Researcher: The target is a DUF7662 domain-containing protein from Phyllobacterium: MTKYAGLTDYLKRRTEGELTLTFDEIAAIINGYLPKSAEQSQYWEDAAKMCAGHKASQRAGYKTYLVHGNDKVRFIRS

The starting binder is an antibody Fv: VH: QVQLVQSGAEVKKPGASVKVSCKAFGYTFTSYVMHWVRQAPGQGLEWVGWINPHYGDTRYAQKFQGRVTMTRDTSISTAYMELSRLRSDDTAVYYCARSLQGMYAVLASWGQGTMVTVSS VL: DIQMTQSPSSVSASVGDRVTIACQASQYIDDYLNWYQQRPGKAPQLLIYAADSLHSGVPSRFSGSGSGTDFTLTINSLQPEDFATYYCQQVYKGRVTFGGGTKLEIK

Co-folded model of the target and the binder:
Amino acid sequence: MTKYAGLTDYLKRRTEGELTLTFDEIAAIINGYLPKSAEQSQYWEDAAKMCAGHKASQRAGYKTYLVHGNDKVRFIRS
Amino acid sequence: QVQLVQSGAEVKKPGASVKVSCKAFGYTFTSYVMHWVRQAPGQGLEWVGWINPHYGDTRYAQKFQGRVTMTRDTSISTAYMELSRLRSDDTAVYYCARSLQGMYAVLASWGQGTMVTVSS
Amino acid sequence: DIQMTQSPSSVSASVGDRVTIACQASQYIDDYLNWYQQRPGKAPQLLIYAADSLHSGVPSRFSGSGSGTDFTLTINSLQPEDFATYYCQQVYKGRVTFGGGTKLEIK
């Protein structure tokens, strides 16, 4: 929760309707490492899983999608 | 193969500025955050900060806040670090380094270093 | 700030020896501890990340252990190319700090 506040804050400062961040970019934003489960699409796409990266993005008003290659995430403002 | 190639040595007077470049090869430049680390002669390593070449955002170590500016030119896959109001204790080798995928500040690939000498 | 204390500051050893280098953090850093090797005149190279994970291409004679505040790097059966300076690095919660280094010299 606390490390992902940085992702929420970062996304709230964005003005784009859509952006893509790689796992490396996200790791720098949260000052840490992403879990192995973040390589699975349900981590970013299934709200019922309640994954921290997904919830942090949703708080900033973004839907998230794991991009082909499993190393980047597409953020779409909803 | 990841390769980071830095600009050549610089000699500067106190009060001047220096801009060091780091050209990336062998990977998608905008996909990885670029870190900068310096090493004074005979001393250890000191983290300066990072730039995200994708969107241009930065984070600087507190010691350098207000004196360092990191930029990039994505068209030539090149990152830059500019340090202003130079002092003699800024004499150091400046390295660019790229992190391991998804591992904050785990510096897997390094440039060859750029010596910056500040003397009157 | 998290301070990283390495010990010893230097060590003399012979090819074939086992060497252990210690790194101590001033506060809890979990396993956010990395090790680098720097040969004279060269840039640092990553050896170990996340306390005990060997980076790709690093010989298996290198190993890391520890968590929390106390960490070690062990080099089994030293080779001539291992004479270098070794740095630990903490990356906990966005603060990046290196240890002071341990110089490993040929005896």

How does it sit?

Modeller: Every structure and binding outcome here is a prediction from a modelled interface, not a measurement. HC and LC mark the binder's heavy and light chains, each numbered sequentially. HC V33 and S99 hydrogen-bond to target D24, and HC N52 and H54 to target E25. HC Y104 lies across target A27, A28, N31 and G32, while HC M103, HC V106, LC Y32 and LC V91 gather around target Y33.

Researcher: The first round is HC M103H, replacing that methionine against target Y33. What happens?

Modeller: Predicted affinity increases, so this becomes the template, the best design so far and the basis for further mutations. Histidine still rests on target Y33, while HC S31 trades its bond to target T22 for bonds to D71 and K72. That rearrangement may explain the gain, though some packing is lost elsewhere.

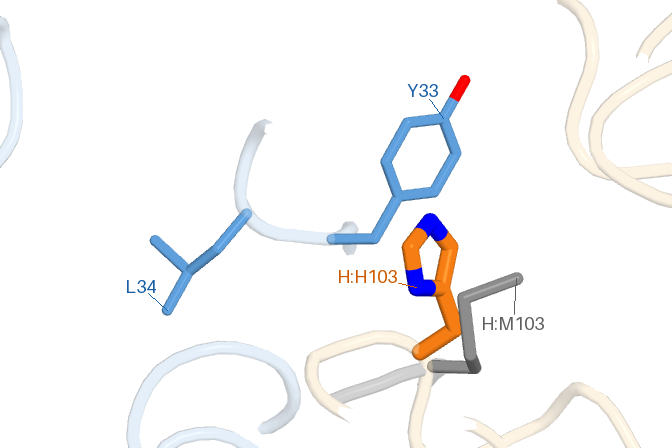
HC M103H beside target Y33 and L34, with the old side chain gray, the new one orange and target residues blue. In every panel, a dashed line is a polar contact in that particular model; a bond that most other predictions lack is treated as absent in the text.

Researcher: What about HC H103N + LC G94S? The histidine contacts target Y33, and the glycine grazes target N31.

Modeller: A large predicted loss, and the template stays. The variant cannot be placed reliably on the target. Asparagine may cover the tyrosine ring poorly, but the two mutations aren't separated.

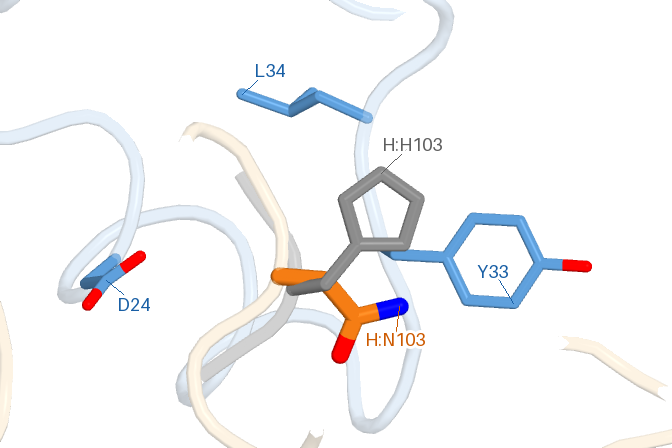
HC H103N, overlaid on the template's pose, near target D24, Y33 and L34.

Researcher: And HC Y32D, where the tyrosine lightly brushes target D24 and D71?

Modeller: It is computed to be strongly unfavorable and is dropped. There is no dependable pose to inspect, but a new carboxylate near two target aspartates would plausibly be repelled.

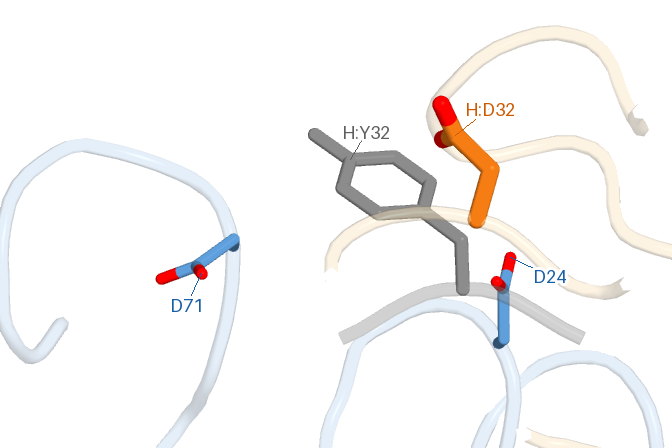
HC Y32D with target D24 and D71.

Researcher: Next is HC G102A + HC Y104N. The glycine's backbone hydrogen-bonds to target D24 and L34, and the tyrosine now covers target D24, A27 and A28.

Modeller: Predicted affinity decreases sharply, so neither is kept, and the new contacts are uncertain. An added methyl might crowd the closely held backbone, or asparagine might leave the target helix uncovered. Either could be responsible.

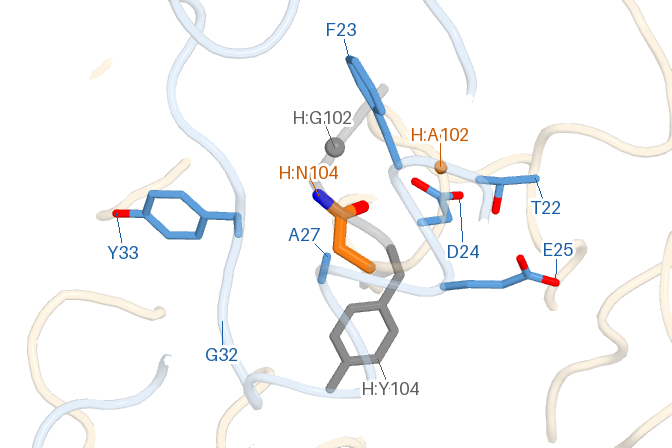
HC G102A + HC Y104N, overlaid on the template's pose, near target F23, D24, A27 and Y33.

Researcher: HC H54 lies against target E25 and hydrogen-bonds to it. How does HC H54F fare?

Modeller: It is expected to hurt badly, and histidine stays. No clear binding arrangement emerges. Phenylalanine retains a ring but cannot donate a side-chain hydrogen bond, which suggests that the glutamate needs a polar partner.

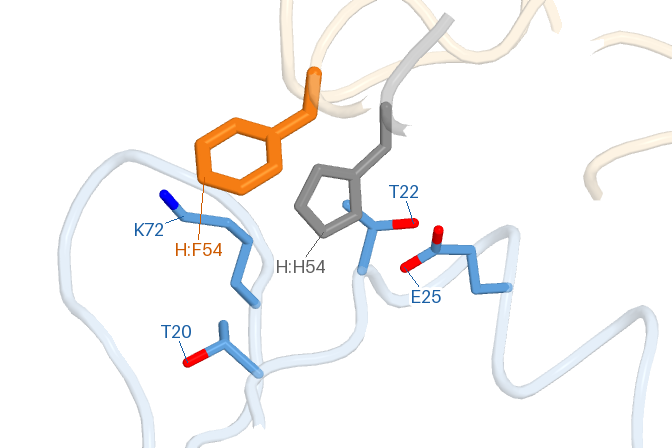
HC H54F among target T20, T22, E25 and K72.

Researcher: What of HC S31W? The serine touches target D71 and bonds to both D71 and K72.

Modeller: The predicted loss is large, leaving the template unchanged and the variant's pose unresolved. Tryptophan removes the small hydroxyl and is probably too bulky for that spot.

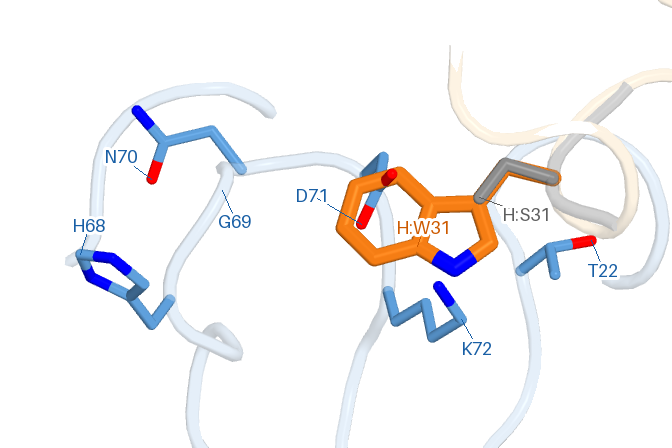
HC S31W, overlaid on the template's pose, near target T22, N70, D71 and K72.

Researcher: Then HC Q101S + HC Y104K. The glutamine meets target F23 and bonds to the backbone of N70, while the tyrosine covers target D24, A27 and A28.

Modeller: The pair is computed to be highly unfavorable and is set aside, with no trustworthy pose. Serine may fall short of glutamine's partners, and lysine lacks tyrosine's flat face. Both rounds replacing HC Y104 fare poorly, although neither isolates it.

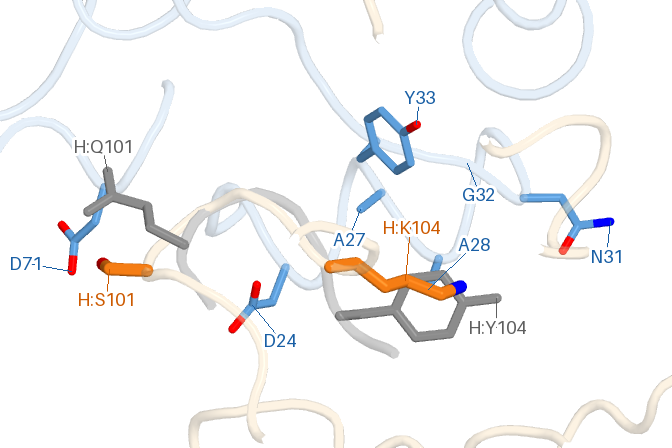
HC Q101S + HC Y104K with target D24, A27, A28 and D71.

Researcher: How about HC Y32N + LC K93Y? The tyrosine only skims target D24 and D71, as the lysine does target N31.

Modeller: Predicted affinity decreases steeply, and the template stands. The variant has no reliable placement, and those faint original contacts don't explain so large an effect.

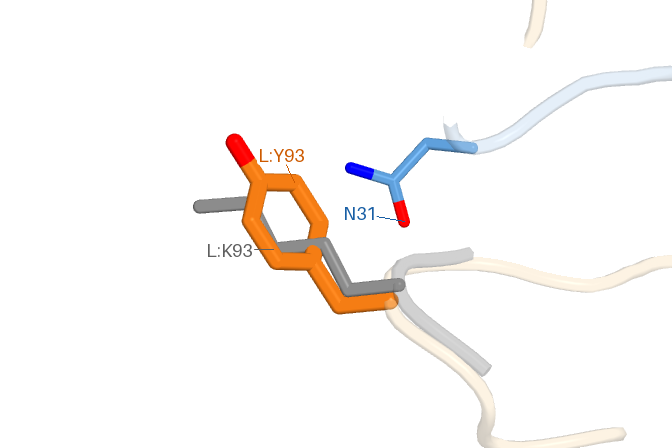
LC K93Y, overlaid on the template's pose, beside target N31.

Researcher: Next is HC N52S + HC Q101K. The asparagine touches and bonds to target E25, and the glutamine contacts target F23 and the N70 backbone.

Modeller: A large predicted gain makes this the new template. Serine keeps the hydrogen bond to target E25. Lysine preserves glutamine's contacts and also reaches target E39 and D71, so a long, positive side chain seems suited to that acidic patch. Elsewhere, HC H54 picks up target T20 and the HC H103 backbone bonds to target D24, though HC D57 approaches the like-charged target E25. The credit belongs to the pair.

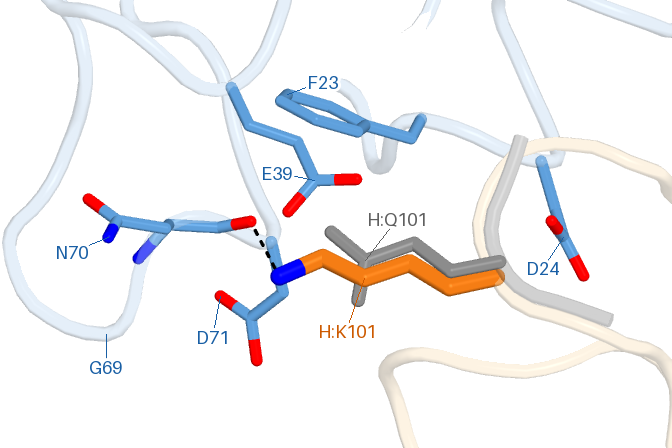
HC Q101K with target F23, E39, N70 and D71.

Researcher: What about HC S31D + HC L100I? The serine bonds to target D71 and K72, and the leucine just reaches target D24.

Modeller: Together they are expected to hurt, so neither carries forward. Aspartate forms a salt bridge with target K72 and contacts T22, but it also sits close to the negative D71. Isoleucine remains marginal, and HC H54 loses some packing. Repulsion may outweigh the new salt bridge, though the isoleucine could contribute.

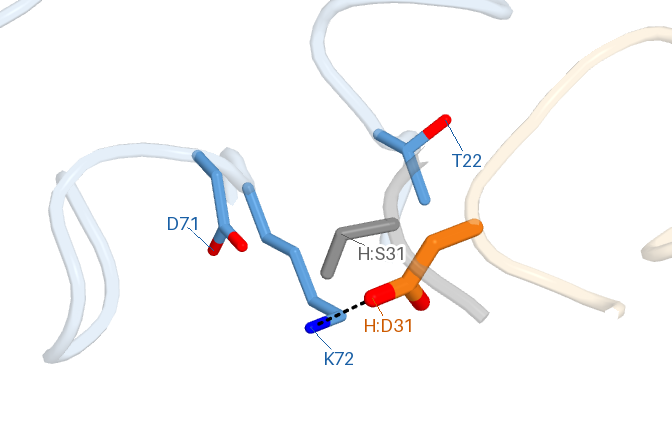
HC S31D with target T22, D71 and K72.

Researcher: And HC Y55R + LC A50K? The tyrosine bonds to the backbone of target T20 and leans on E25, while the alanine has no consistent contact.

Modeller: This is computed to be favorable, and both join the template. Arginine lies along target L21 and E25, with a backbone hydrogen bond to E25, despite the positive target R14 nearby. Lysine reaches target Y33 as HC Y104 and V106 lose contact with it, and HC K101 gains a salt bridge to target E39. Added reach and positive charge probably help, but their shares are unknown.

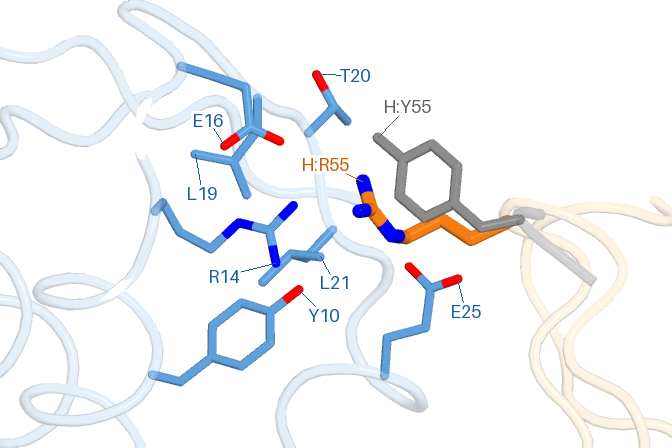
HC Y55R among target R14, T20, L21 and E25.

Researcher: Then HC Y32H + HC S99K. The tyrosine grazes target D24, and the serine hydrogen-bonds to it.

Modeller: Predicted affinity decreases greatly, so the template holds. No credible pose results. Lysine might seem a natural partner for aspartate, but where serine already reaches, it may have no room. The histidine could also be at fault.

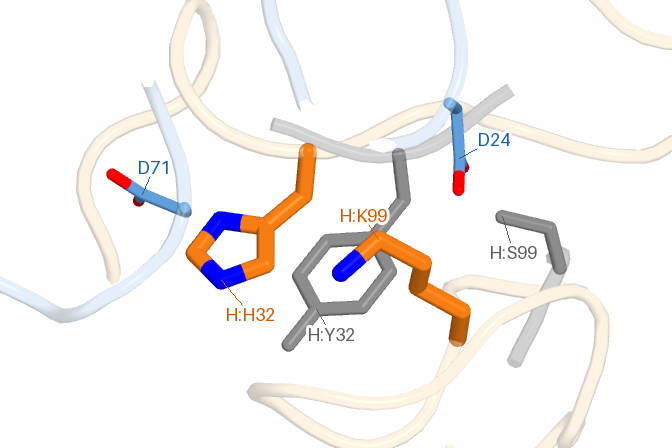
HC Y32H + HC S99K with target D24 and D71.

Researcher: HC H103M restores the starting residue where histidine rests on target Y33. What follows?

Modeller: It is expected to help and is adopted. Methionine keeps that contact, HC R59 gains bonds to target N31 and the A28 backbone, and HC Y32 settles against target D24 as HC Y104 leaves it. The close approach of HC D57 to target E25 also disappears. Since the opposite swap was favorable earlier, the preference here probably depends on the surrounding mutations.

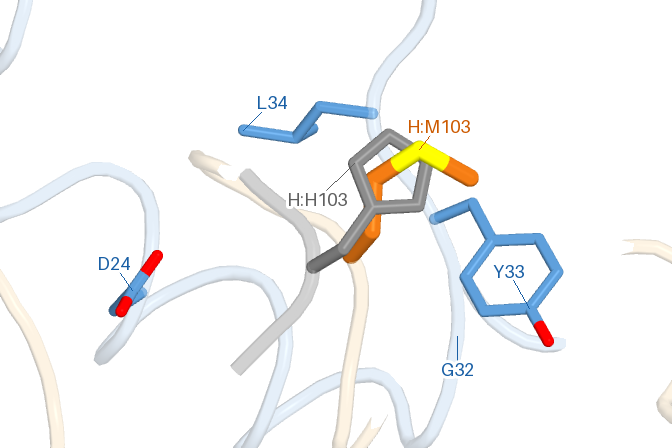
HC H103M with target D24, G32, Y33 and L34.

Researcher: How does HC Y32F + LC K50R do? The tyrosine sits against target D24, and the lysine against target Y33.

Modeller: Predicted affinity is essentially unchanged, and the template is retained. Both replacements keep those contacts. This suggests that the ring at HC 32 matters more than its hydroxyl, and that either long, basic residue serves at LC 50.

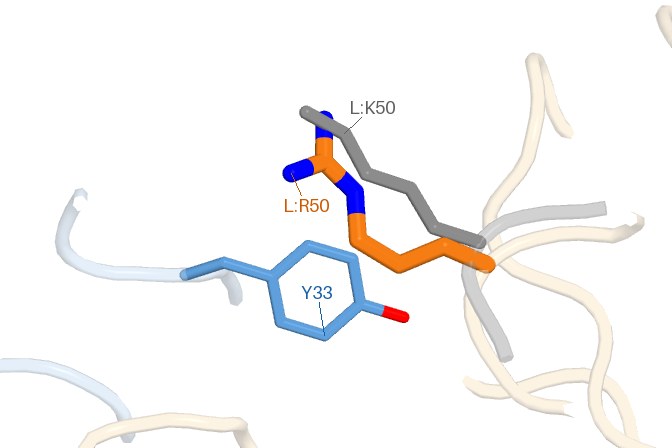
LC K50R beside target Y33.

Researcher: What of LC N34F + LC K50V? The asparagine brushes target Y33, and the lysine lies against it.

Modeller: That is a predicted loss, and both are discarded. Valine still touches target Y33, but phenylalanine finds no stable partner. HC R59 loses its hydrogen bonds and HC D57 again nears target E25, so the cost may come from a shift across the interface.

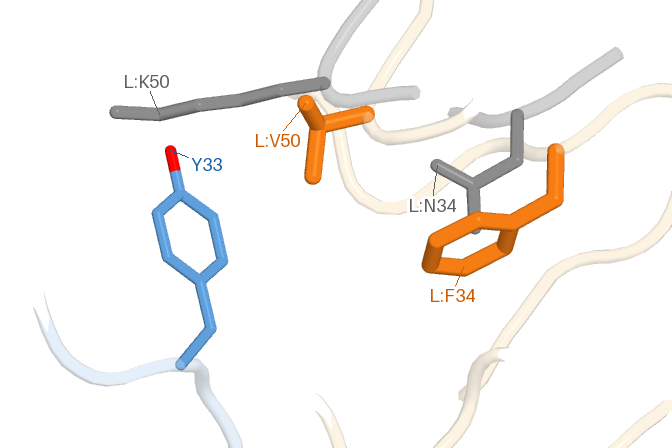
LC N34F + LC K50V around target Y33.

Researcher: And HC G102N, at the glycine whose backbone bonds to target D24 and L34?

Modeller: It is computed to be very unfavorable, so glycine stays. Asparagine keeps both bonds, touches target F23 and L34, and adds a bond to E39. However, HC S99 loses its bond to target D24, and HC S31 loses its bond to target K72 and its packing against D71. Making room for a side chain apparently disturbs more valuable contacts.

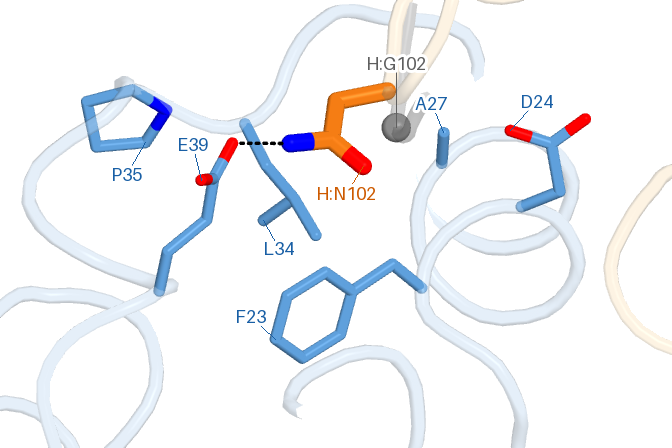
HC G102N among target F23, D24, L34 and E39.

Researcher: Which design is best overall?

Modeller: The one carrying HC N52S + HC Y55R + HC Q101K + LC A50K, with methionine back at HC 103. It shows a large predicted gain over the start, and its interface is modelled with confidence.

Its sequence is: VH: QVQLVQSGAEVKKPGASVKVSCKAFGYTFTSYVMHWVRQAPGQGLEWVGWISPHRGDTRYAQKFQGRVTMTRDTSISTAYMELSRLRSDDTAVYYCARSLKGMYAVLASWGQGTMVTVSS VL: DIQMTQSPSSVSASVGDRVTIACQASQYIDDYLNWYQQRPGKAPQLLIYKADSLHSGVPSRFSGSGSGTDFTLTINSLQPEDFATYYCQQVYKGRVTFGGGTKLEIK

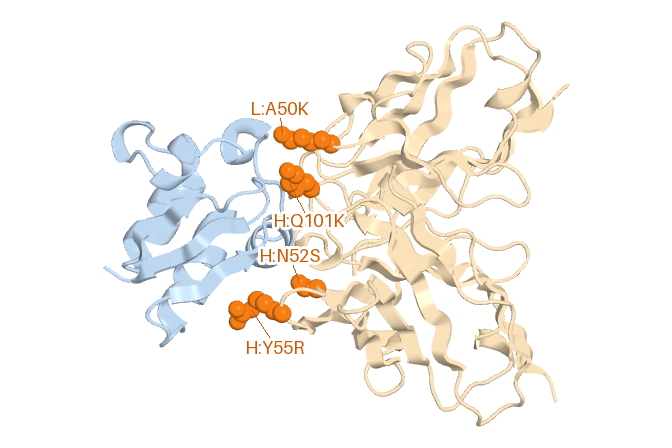
The final complex, with the target pale blue, the binder pale orange and side chains that differ from the start as orange spheres.

Researcher: So what does this target want from a binder?

Modeller: The predictions favor well-fitted hydrogen-bond donors at its acidic residues: HC S99 at target D24, HC S52 and H54 at target E25, and HC S31 at target D71. They favor long, positive side chains where there is room, with HC K101 reaching target E39, HC R55 along target L21 and E25, and LC K50 against target Y33, although each arrived in a pair. HC M103 also covers target Y33, and HC Y104 lays a ring across target A27 and A28. Glycine is preferred at HC 102, and tyrosine or phenylalanine at HC 32.

They disfavor acidic residues beside target D24 and D71, removing the donor at HC 54, and added bulk at HC 31, HC 102 and possibly HC 99. Complementary charge and extra contacts are expected to help only where they fit without displacing the hydrogen bonds that anchor the interface.